Target sequence: MAKTQNKIKEIIKEYIVLLSQDIEIRKIILFGSFAKGKHYKDSDIDLAIISPDFRDKDHIENMKFLIYKTINLEGPPIEPLPYTPEEYKKCDSRSFLAEIKRTGKVIFSH

Starting antibody Fv: VH: EVQLVESGGGLVQPGGSLRLSCAASGFTFSDRRMSWVRQAPGKGLEWVSLISYSGSTYYADSVKGRFIISRDNSKNTLYLQMNSLRAEDTAVYYCARTSKWGAFDVWGQGTTVTVSS VL: DIQLTQSPSFLSASVGDRVTITCRASQGIGLYLAWYQQKPGKAPKLLIYGADILQSGVPSRFSGSGSGTEFKLTISSLQPEDFATYYCQQRNRTSSWTFGQGTRLEIK

Predicted starting complex, target first:
């Protein structure tokens, strides 16, 4: 458990370094099984990435960028979701993002 | 409409200094990485410098120690202070907005710097 | 430093032709390649980024392909407004930004 948590933190830290080369990261929220403490050794790492750099492109193009940054990371797969700061502030209470905000853990904030 | 407008180019002697400005409009300037890119007469494009939204700076080897990139987010303005100018610095200087794939998605019209004795 | 070499450096073609320009990187750059069009006296215009993603407002006759060290820009049916100089550009996490030497495309 402690070794798995440290490995997860290291993988996420490396991912943040790779993203920061190309985007402004406002916030990262860990959600899903790792945030709830219900993870297995090979569970996906679910991250919501809030950045102003996602304003100018559609969701598919932003997903392609985020997933591309994961391909050389070793460990459980990161499953990233892109959100704009505006989406983060103005989400419907029943949306998936609202669930992420209620149940996730903010692990990076700028 | 997204716009970048450079100014401050001119004729300067070798060893002299010049400051370029780039006025930005139509987007949230403080959220974007900005670059200077130059093009010598009849030549290709050369990246010069980048400043991040947090103020970190990066330079091509050809200009390190001589050029200083800066930004004033309250004025939506990017700057390039060019010192110890050399003939090989003669170029059109473009202001450019940097995107998440490291491409330059918006360009100004350019301002011309001529370094000549 | 990563060097980009375009081929050909010069190309003569007719309206309606299919044109392909190649960019080779001295090291692997993944998908971090962009293509630009530049007309005389004008600033460059972004065409393609992320190797194959079309910039908003760019005609669909432009396409990009490749990964790693070899990349191609294709114009499927050349139009009069496409006669220009084309540049590839890379950005790698450990290197500065660099451009290819350019490909000048002229009317035949």

The target was a polymerase nucleotidyl transferase domain-containing protein from unclassified Elusimicrobiota, possibly just one domain of it. The site took in a stretch from Leu18 to Arg26 and another from Pro52 to Lys69, mostly helix and loop. It mixed acidic and basic side chains with hydrophobic ones such as Phe54, Phe65 and Tyr68.

All structures and binding outcomes here were computed, and none was measured. Antibody residues carry H: or L: for the heavy or light chain, numbered sequentially along each, while target residues have no prefix. Each round was compared with the reference, the best design up to that point.

## Round 1: H:D31I/H:S99H

For the H:D31I/H:S99H variant, predicted affinity fell. H:Asp31 in CDR-H1 had formed salt bridges with Arg26 and Arg55 and rested against Pro52, while H:Ser99 in CDR-H3 only grazed Asp22. The variant could not be placed reliably. Isoleucine cannot pair with arginines, which suggested a cause, but the histidine may also have contributed.

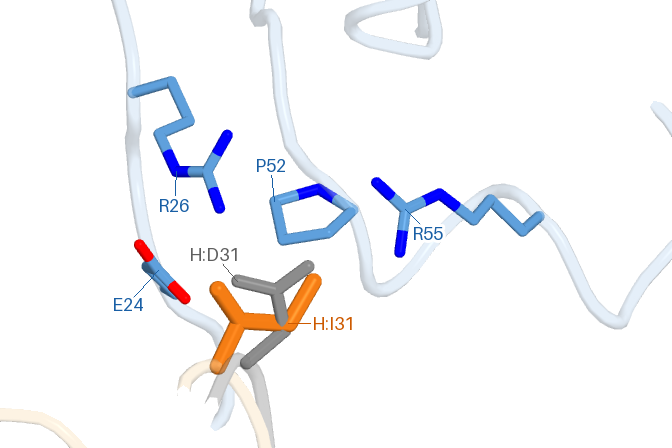
H:D31I (old side chain gray, new orange) overlaid on the reference pose, with target residues Glu24, Arg26, Pro52 and Arg55 in blue. Here and below, any dashes link polar atoms that lie close in one sampled model; the text counts only contacts that most of the models share.

## Round 2: L:Y49F

In silico, L:Y49F lowered affinity. The framework residue L:Tyr49 had lain against Lys57 and hydrogen-bonded to both Lys57 and Glu61. Phenylalanine keeps the ring but drops the hydroxyl, so the polar tip probably mattered, although the variant's pose was too uncertain to confirm it.

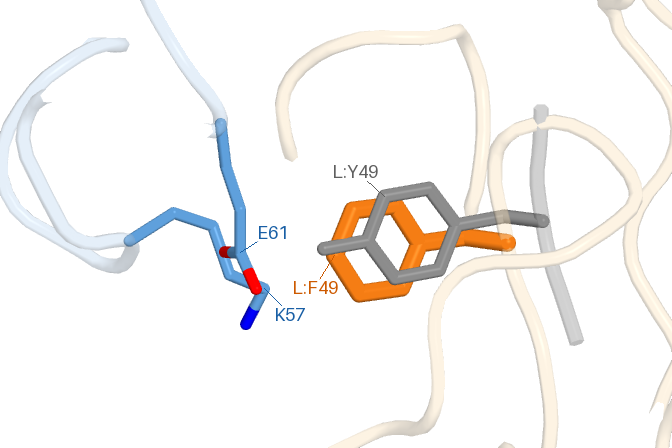
L:Y49F beside Lys57 and Glu61.

## Round 3: H:K100M/L:R91Y

For H:K100M/L:R91Y, the model expected weaker binding. H:Lys100 in CDR-H3 had nestled among Ile23, Phe54, Asn62 and Phe65, with a hydrogen bond to Asn62. L:Arg91 in CDR-L3 had paired with Asp22 and bonded to the Gln21 backbone. Two positive charges went at once and no dependable pose emerged, so this round could not separate the swaps.

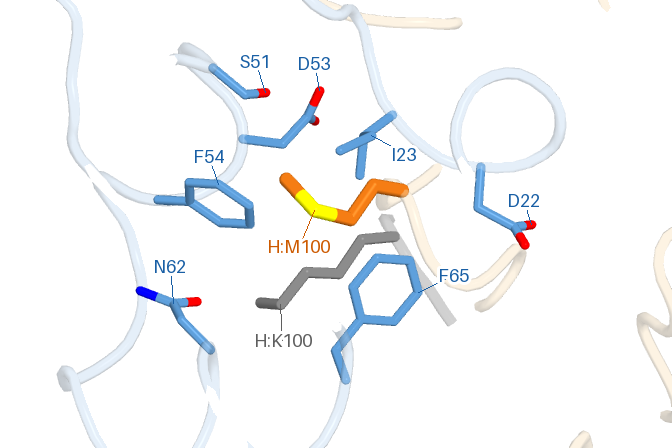
H:K100M overlaid on the reference pose, near Ile23, Phe54, Asn62 and Phe65.

## Round 4: H:D31Y

H:D31Y reduced predicted engagement with the target and left the pose unresolved. This time the aspartate was replaced on its own. With tyrosine, as with isoleucine, the likely cost was the charge pairing with Arg26 and Arg55, which apparently outweighed any relief from moving an acid away from nearby Glu24.

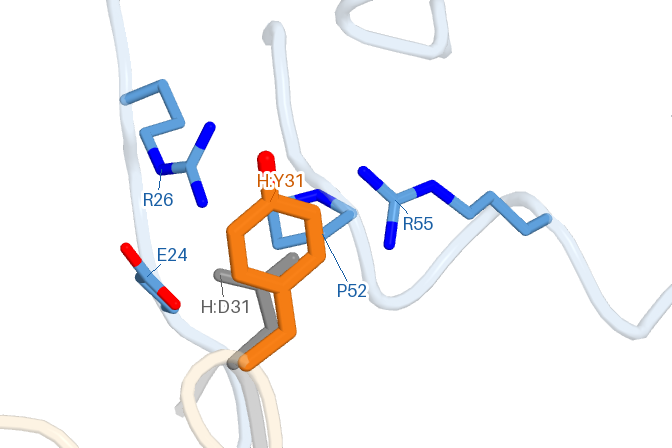
H:D31Y overlaid on the reference pose, with Glu24, Arg26, Pro52 and Arg55.

## Round 5: L:L31F/L:Y32L

The computed effect of L:L31F/L:Y32L on binding was unfavorable. Both CDR-L1 residues had leaned on Tyr68. L:Leu31 also bonded to it through the backbone, and L:Tyr32 hydrogen-bonded to Asp22 and Lys69. Leucine cannot make those side-chain bonds, and phenylalanine might have crowded Tyr68. Without a trustworthy pose, either explanation remained open.

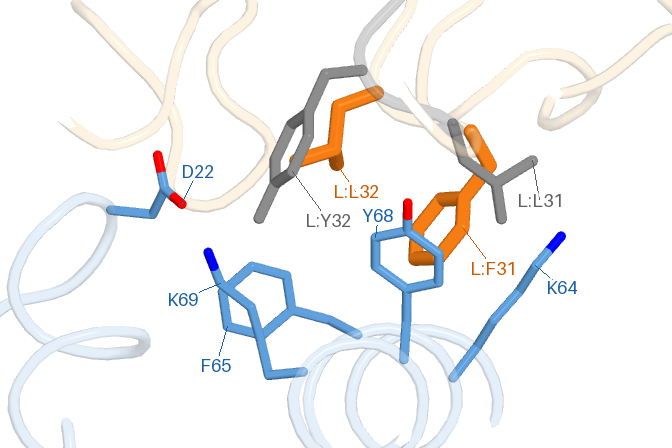
L:L31F/L:Y32L overlaid on the reference pose, near Asp22, Tyr68 and Lys69.

## Round 6: L:R93W

With L:R93W, predicted affinity dropped. L:Arg93 in CDR-L3 had only brushed Leu18 and Gln21, yet the tryptophan variant could not be docked with confidence. Such light contacts did not explain the loss.

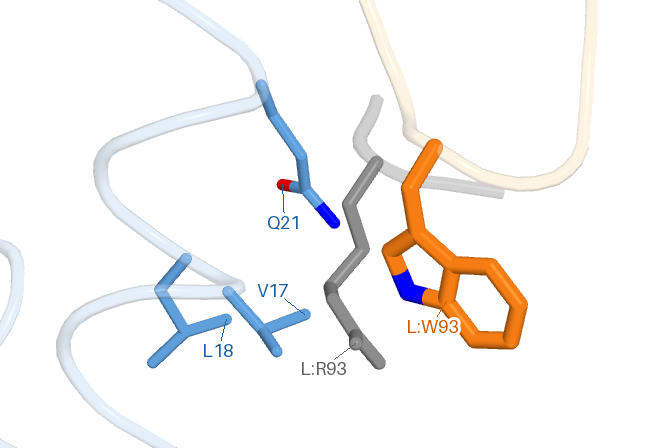
L:R93W overlaid on the reference pose, beside Val17, Leu18 and Gln21.

## Round 7: L:R91G

In the model, L:R91G weakened binding, and no clear pose was found. Glycine removed the whole side chain that had reached Asp22 and the Gln21 backbone. Since this swap came alone, it pointed to the arginine as important and offered a possible explanation for round 3.

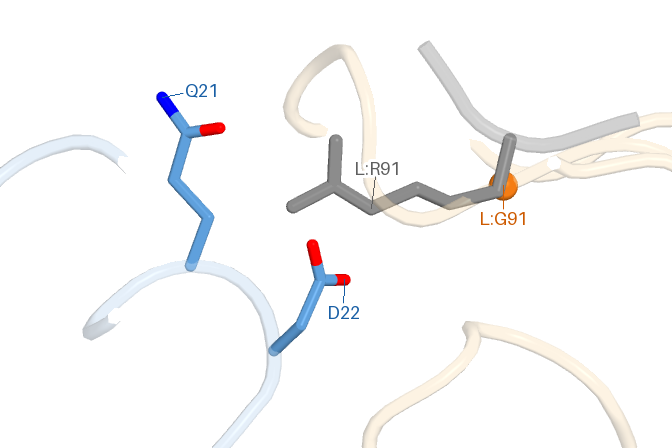
L:R91G overlaid on the reference pose, with Gln21 and Asp22.

## Round 8: L:Q55E

For L:Q55E, binding was expected to rise, and the variant became the reference. L:Gln55 in CDR-L2 had hydrogen-bonded to Lys57, and glutamate turned that contact into a salt bridge. Adding a complementary charge with almost no change in shape was the likely benefit. Elsewhere, H:Tyr53 gained a hydrogen bond to the Asp22 backbone, while L:Tyr32 lost its bond to Asp22.

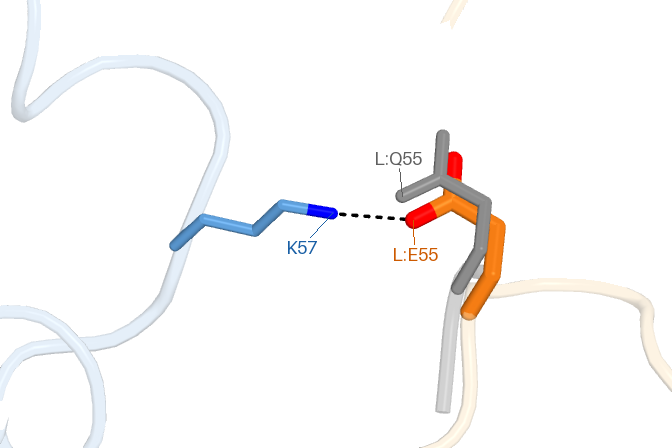
L:Q55E beside Lys57.

## Round 9: L:Y49K

L:Y49K sharply reduced predicted engagement. In the new reference, L:Tyr49 still lay against Lys57 and bonded to Glu61. Lysine might have paired with Glu61, but it gave up the ring and risked repelling Lys57, and the model settled on no pose. Together with round 2, this suggested that the position suited a ring and a hydroxyl combined.

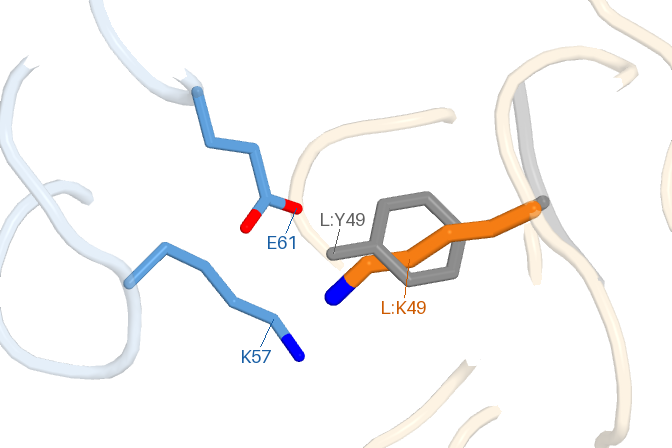
L:Y49K overlaid on the reference pose, with Lys57 and Glu61.

## Round 10: L:R91W

The modelled effect of L:R91W on binding was strongly unfavorable, and its placement was unreliable. The arginine had kept its salt bridge to Asp22 despite sitting near the positive Lys69. Tyrosine, glycine and tryptophan differ greatly in size but all lack charge, so losing that bridge was the simplest common explanation.

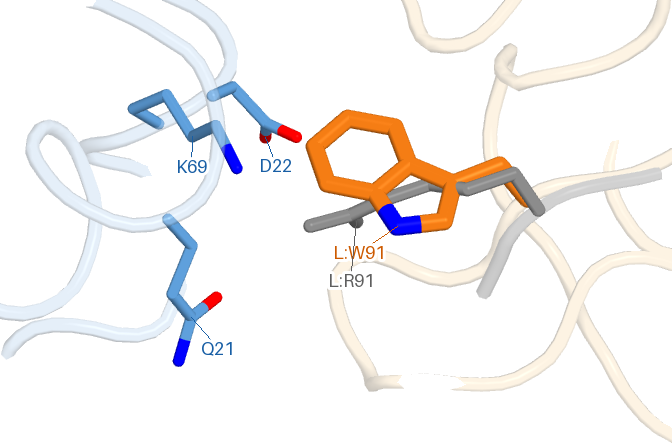
L:R91W overlaid on the reference pose, with Gln21, Asp22 and Lys69.

## Round 11: H:S30T

For the H:S30T variant, predicted affinity stayed about level, and the reference was kept. Neither serine nor threonine made lasting contact with the target from this CDR-H1 position, so the extra methyl group presumably had nothing to act on.

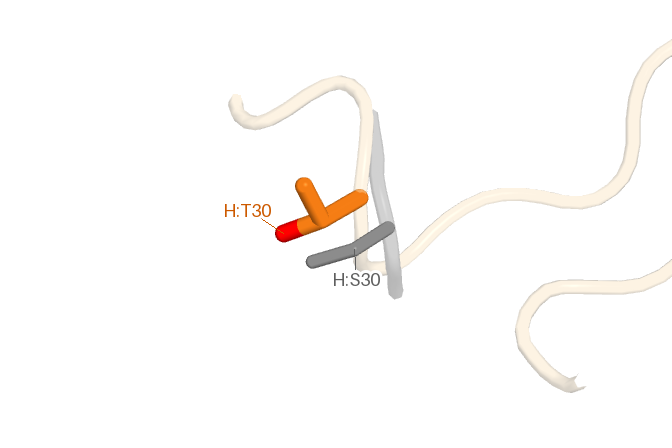
H:S30T, with no target residue close enough to draw.

## Round 12: H:K100M/L:I53S

In silico, H:K100M/L:I53S raised affinity by a large margin, and both swaps were carried forward. H:Met100 gave up the lysine's hydrogen bond to Asn62 but still nestled against Ile23, Phe54, Asn62 and Phe65, and also reached Lys57. An uncharged, flexible side chain plausibly suited this largely hydrophobic spot. In CDR-L2, L:Ile53 had merely pressed against Glu61 and Lys64, whereas serine hydrogen-bonded to both.

Other contacts shifted too. H:Arg97 gained a salt bridge to Asp56, H:Arg33 traded its bridge with Asp22 for a bond to that residue's backbone, and H:Tyr53 left the same backbone and touched His110. Neither swap could take sole credit, but the result made L:R91Y the likelier culprit in round 3.

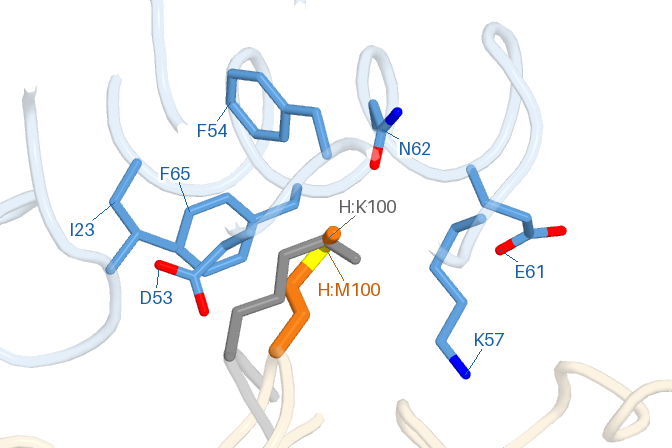
H:K100M among Ile23, Phe54, Lys57, Asn62 and Phe65.

## Round 13: H:R32Y

For H:R32Y, the model expected binding to hold, and the swap was not adopted. The salt bridge from H:Arg32 in CDR-H1 to Asp56 gave way to a hydrogen bond and packing from tyrosine. Contacts from H:Tyr53 to His110 and from H:Met100 to Phe54 lapsed. Asp56 seemed to accept a neutral partner that still offered a hydrogen bond.

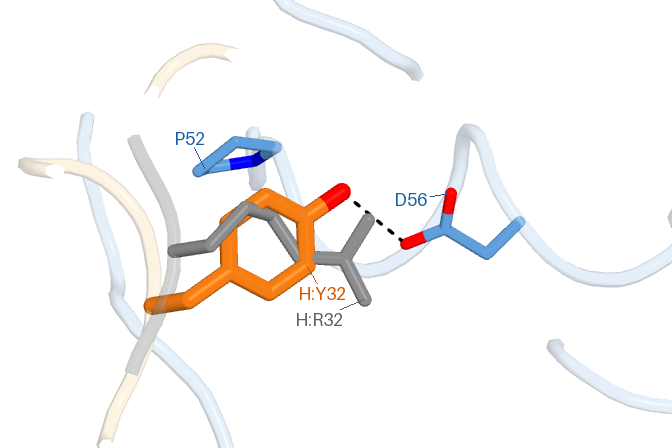
H:R32Y beside Pro52 and Asp56.

## Round 14: L:T94S

L:T94S left predicted engagement comparable to the reference, which stayed in place. This CDR-L3 position had no consistent contact with the target before or after, so trimming a methyl group probably went unnoticed.

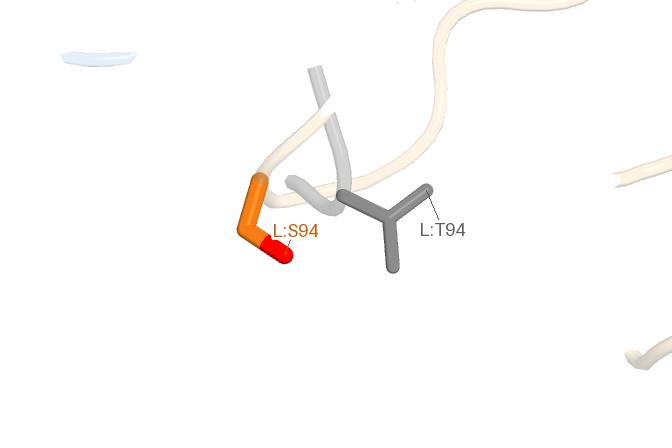
L:T94S, with no target residue within drawing range.

## Round 15: H:Y53T/H:S99M

The computed effect of H:Y53T/H:S99M on binding was favorable, and the pair entered the reference. H:Tyr53 in CDR-H2 had rested on Glu24 and His110. The smaller threonine let go of His110 but stayed against Glu24 and added a hydrogen bond to it.

H:Ser99 had hardly reached Lys57, whereas methionine lay against it, taking over a contact from H:Met100. A lysine's hydrocarbon stem can be a good partner for a nonpolar side chain. Either swap, or both, could have supplied the gain.

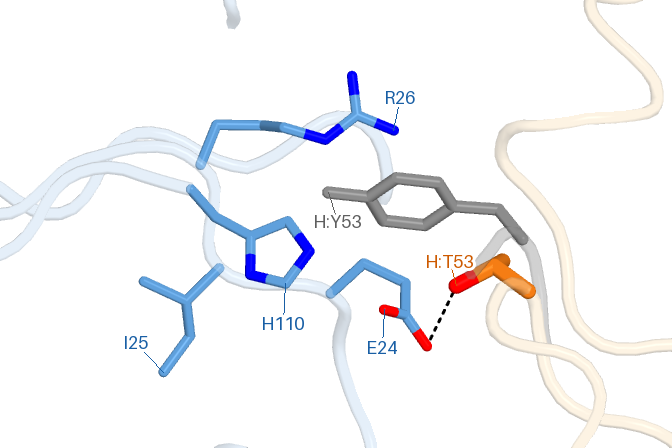
H:Y53T near Glu24, Ile25, Arg26 and His110.

## Round 16: H:D105R

With H:D105R, predicted affinity fell steeply, and the swap was dropped. H:Asp105 in CDR-H3 had sat near the like-charged Asp56, but arginine ended up near the like-charged Lys57 instead. H:Arg32 also came close to Arg55. These repulsions may have outweighed the new contacts from H:Arg33 to Glu24 and from L:Tyr49 to Glu61.

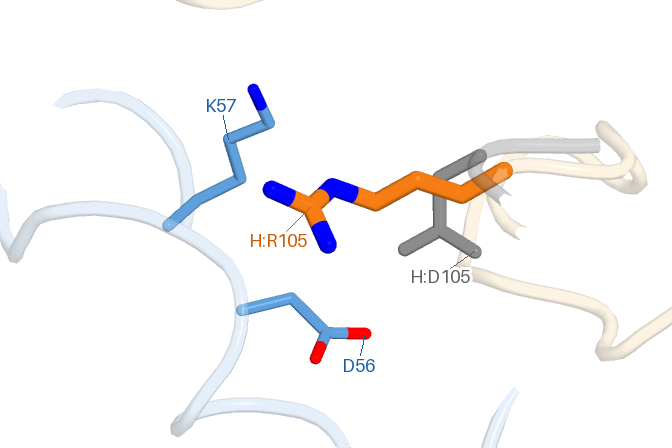
H:D105R beside Asp56 and Lys57.

## The final design

The best design came from round 15: VH: EVQLVESGGGLVQPGGSLRLSCAASGFTFSDRRMSWVRQAPGKGLEWVSLISTSGSTYYADSVKGRFIISRDNSKNTLYLQMNSLRAEDTAVYYCARTMMWGAFDVWGQGTTVTVSS VL: DIQLTQSPSFLSASVGDRVTITCRASQGIGLYLAWYQQKPGKAPKLLIYGADSLESGVPSRFSGSGSGTEFKLTISSLQPEDFATYYCQQRNRTSSWTFGQGTRLEIK

It carried H:Y53T/H:S99M/H:K100M/L:I53S/L:Q55E. Its interface was modelled with confidence, and its predicted binding was far better than that of the starting antibody.

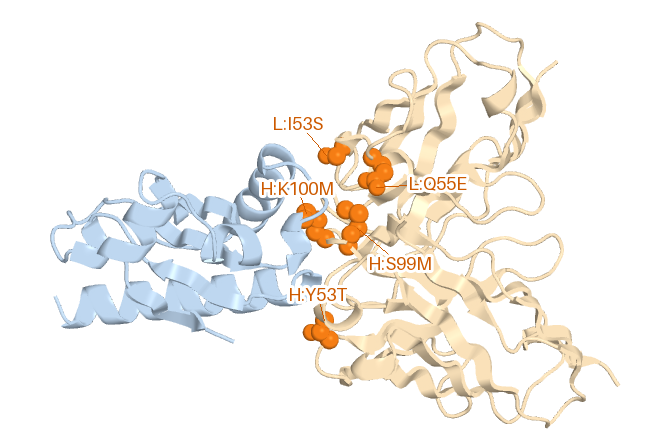
The final complex, with the target pale blue, the antibody pale orange and the changed side chains as orange spheres.

## What this target wanted

The predictions favored matched charges around a hydrophobic patch. The charge pairs included acidic H:Asp31 with Arg26 and Arg55, L:Glu55 with Lys57, and L:Asp52 with Lys64. Basic L:Arg91 met Asp22, while H:Arg32 and H:Arg97 met Asp56, though tyrosine served about as well at H:32.

On the patch, H:Met100 and H:Trp101 covered Phe54, Phe65 and Tyr68, helped at Tyr68 by L:Leu31 and L:Tyr32. Lys57 took packing from L:Tyr49 and H:Met99. Small hydroxyl side chains fitted the charged surfaces, with H:Thr53 at Glu24 and L:Ser53 at Glu61 and Lys64, although each was tested only alongside another swap.

The predictions argued against removing the charge at H:31 or L:91, replacing L:Tyr49, putting tryptophan at L:93, or bringing a positive side chain near Lys57. Conservative swaps at positions that did not touch the target made little predicted difference.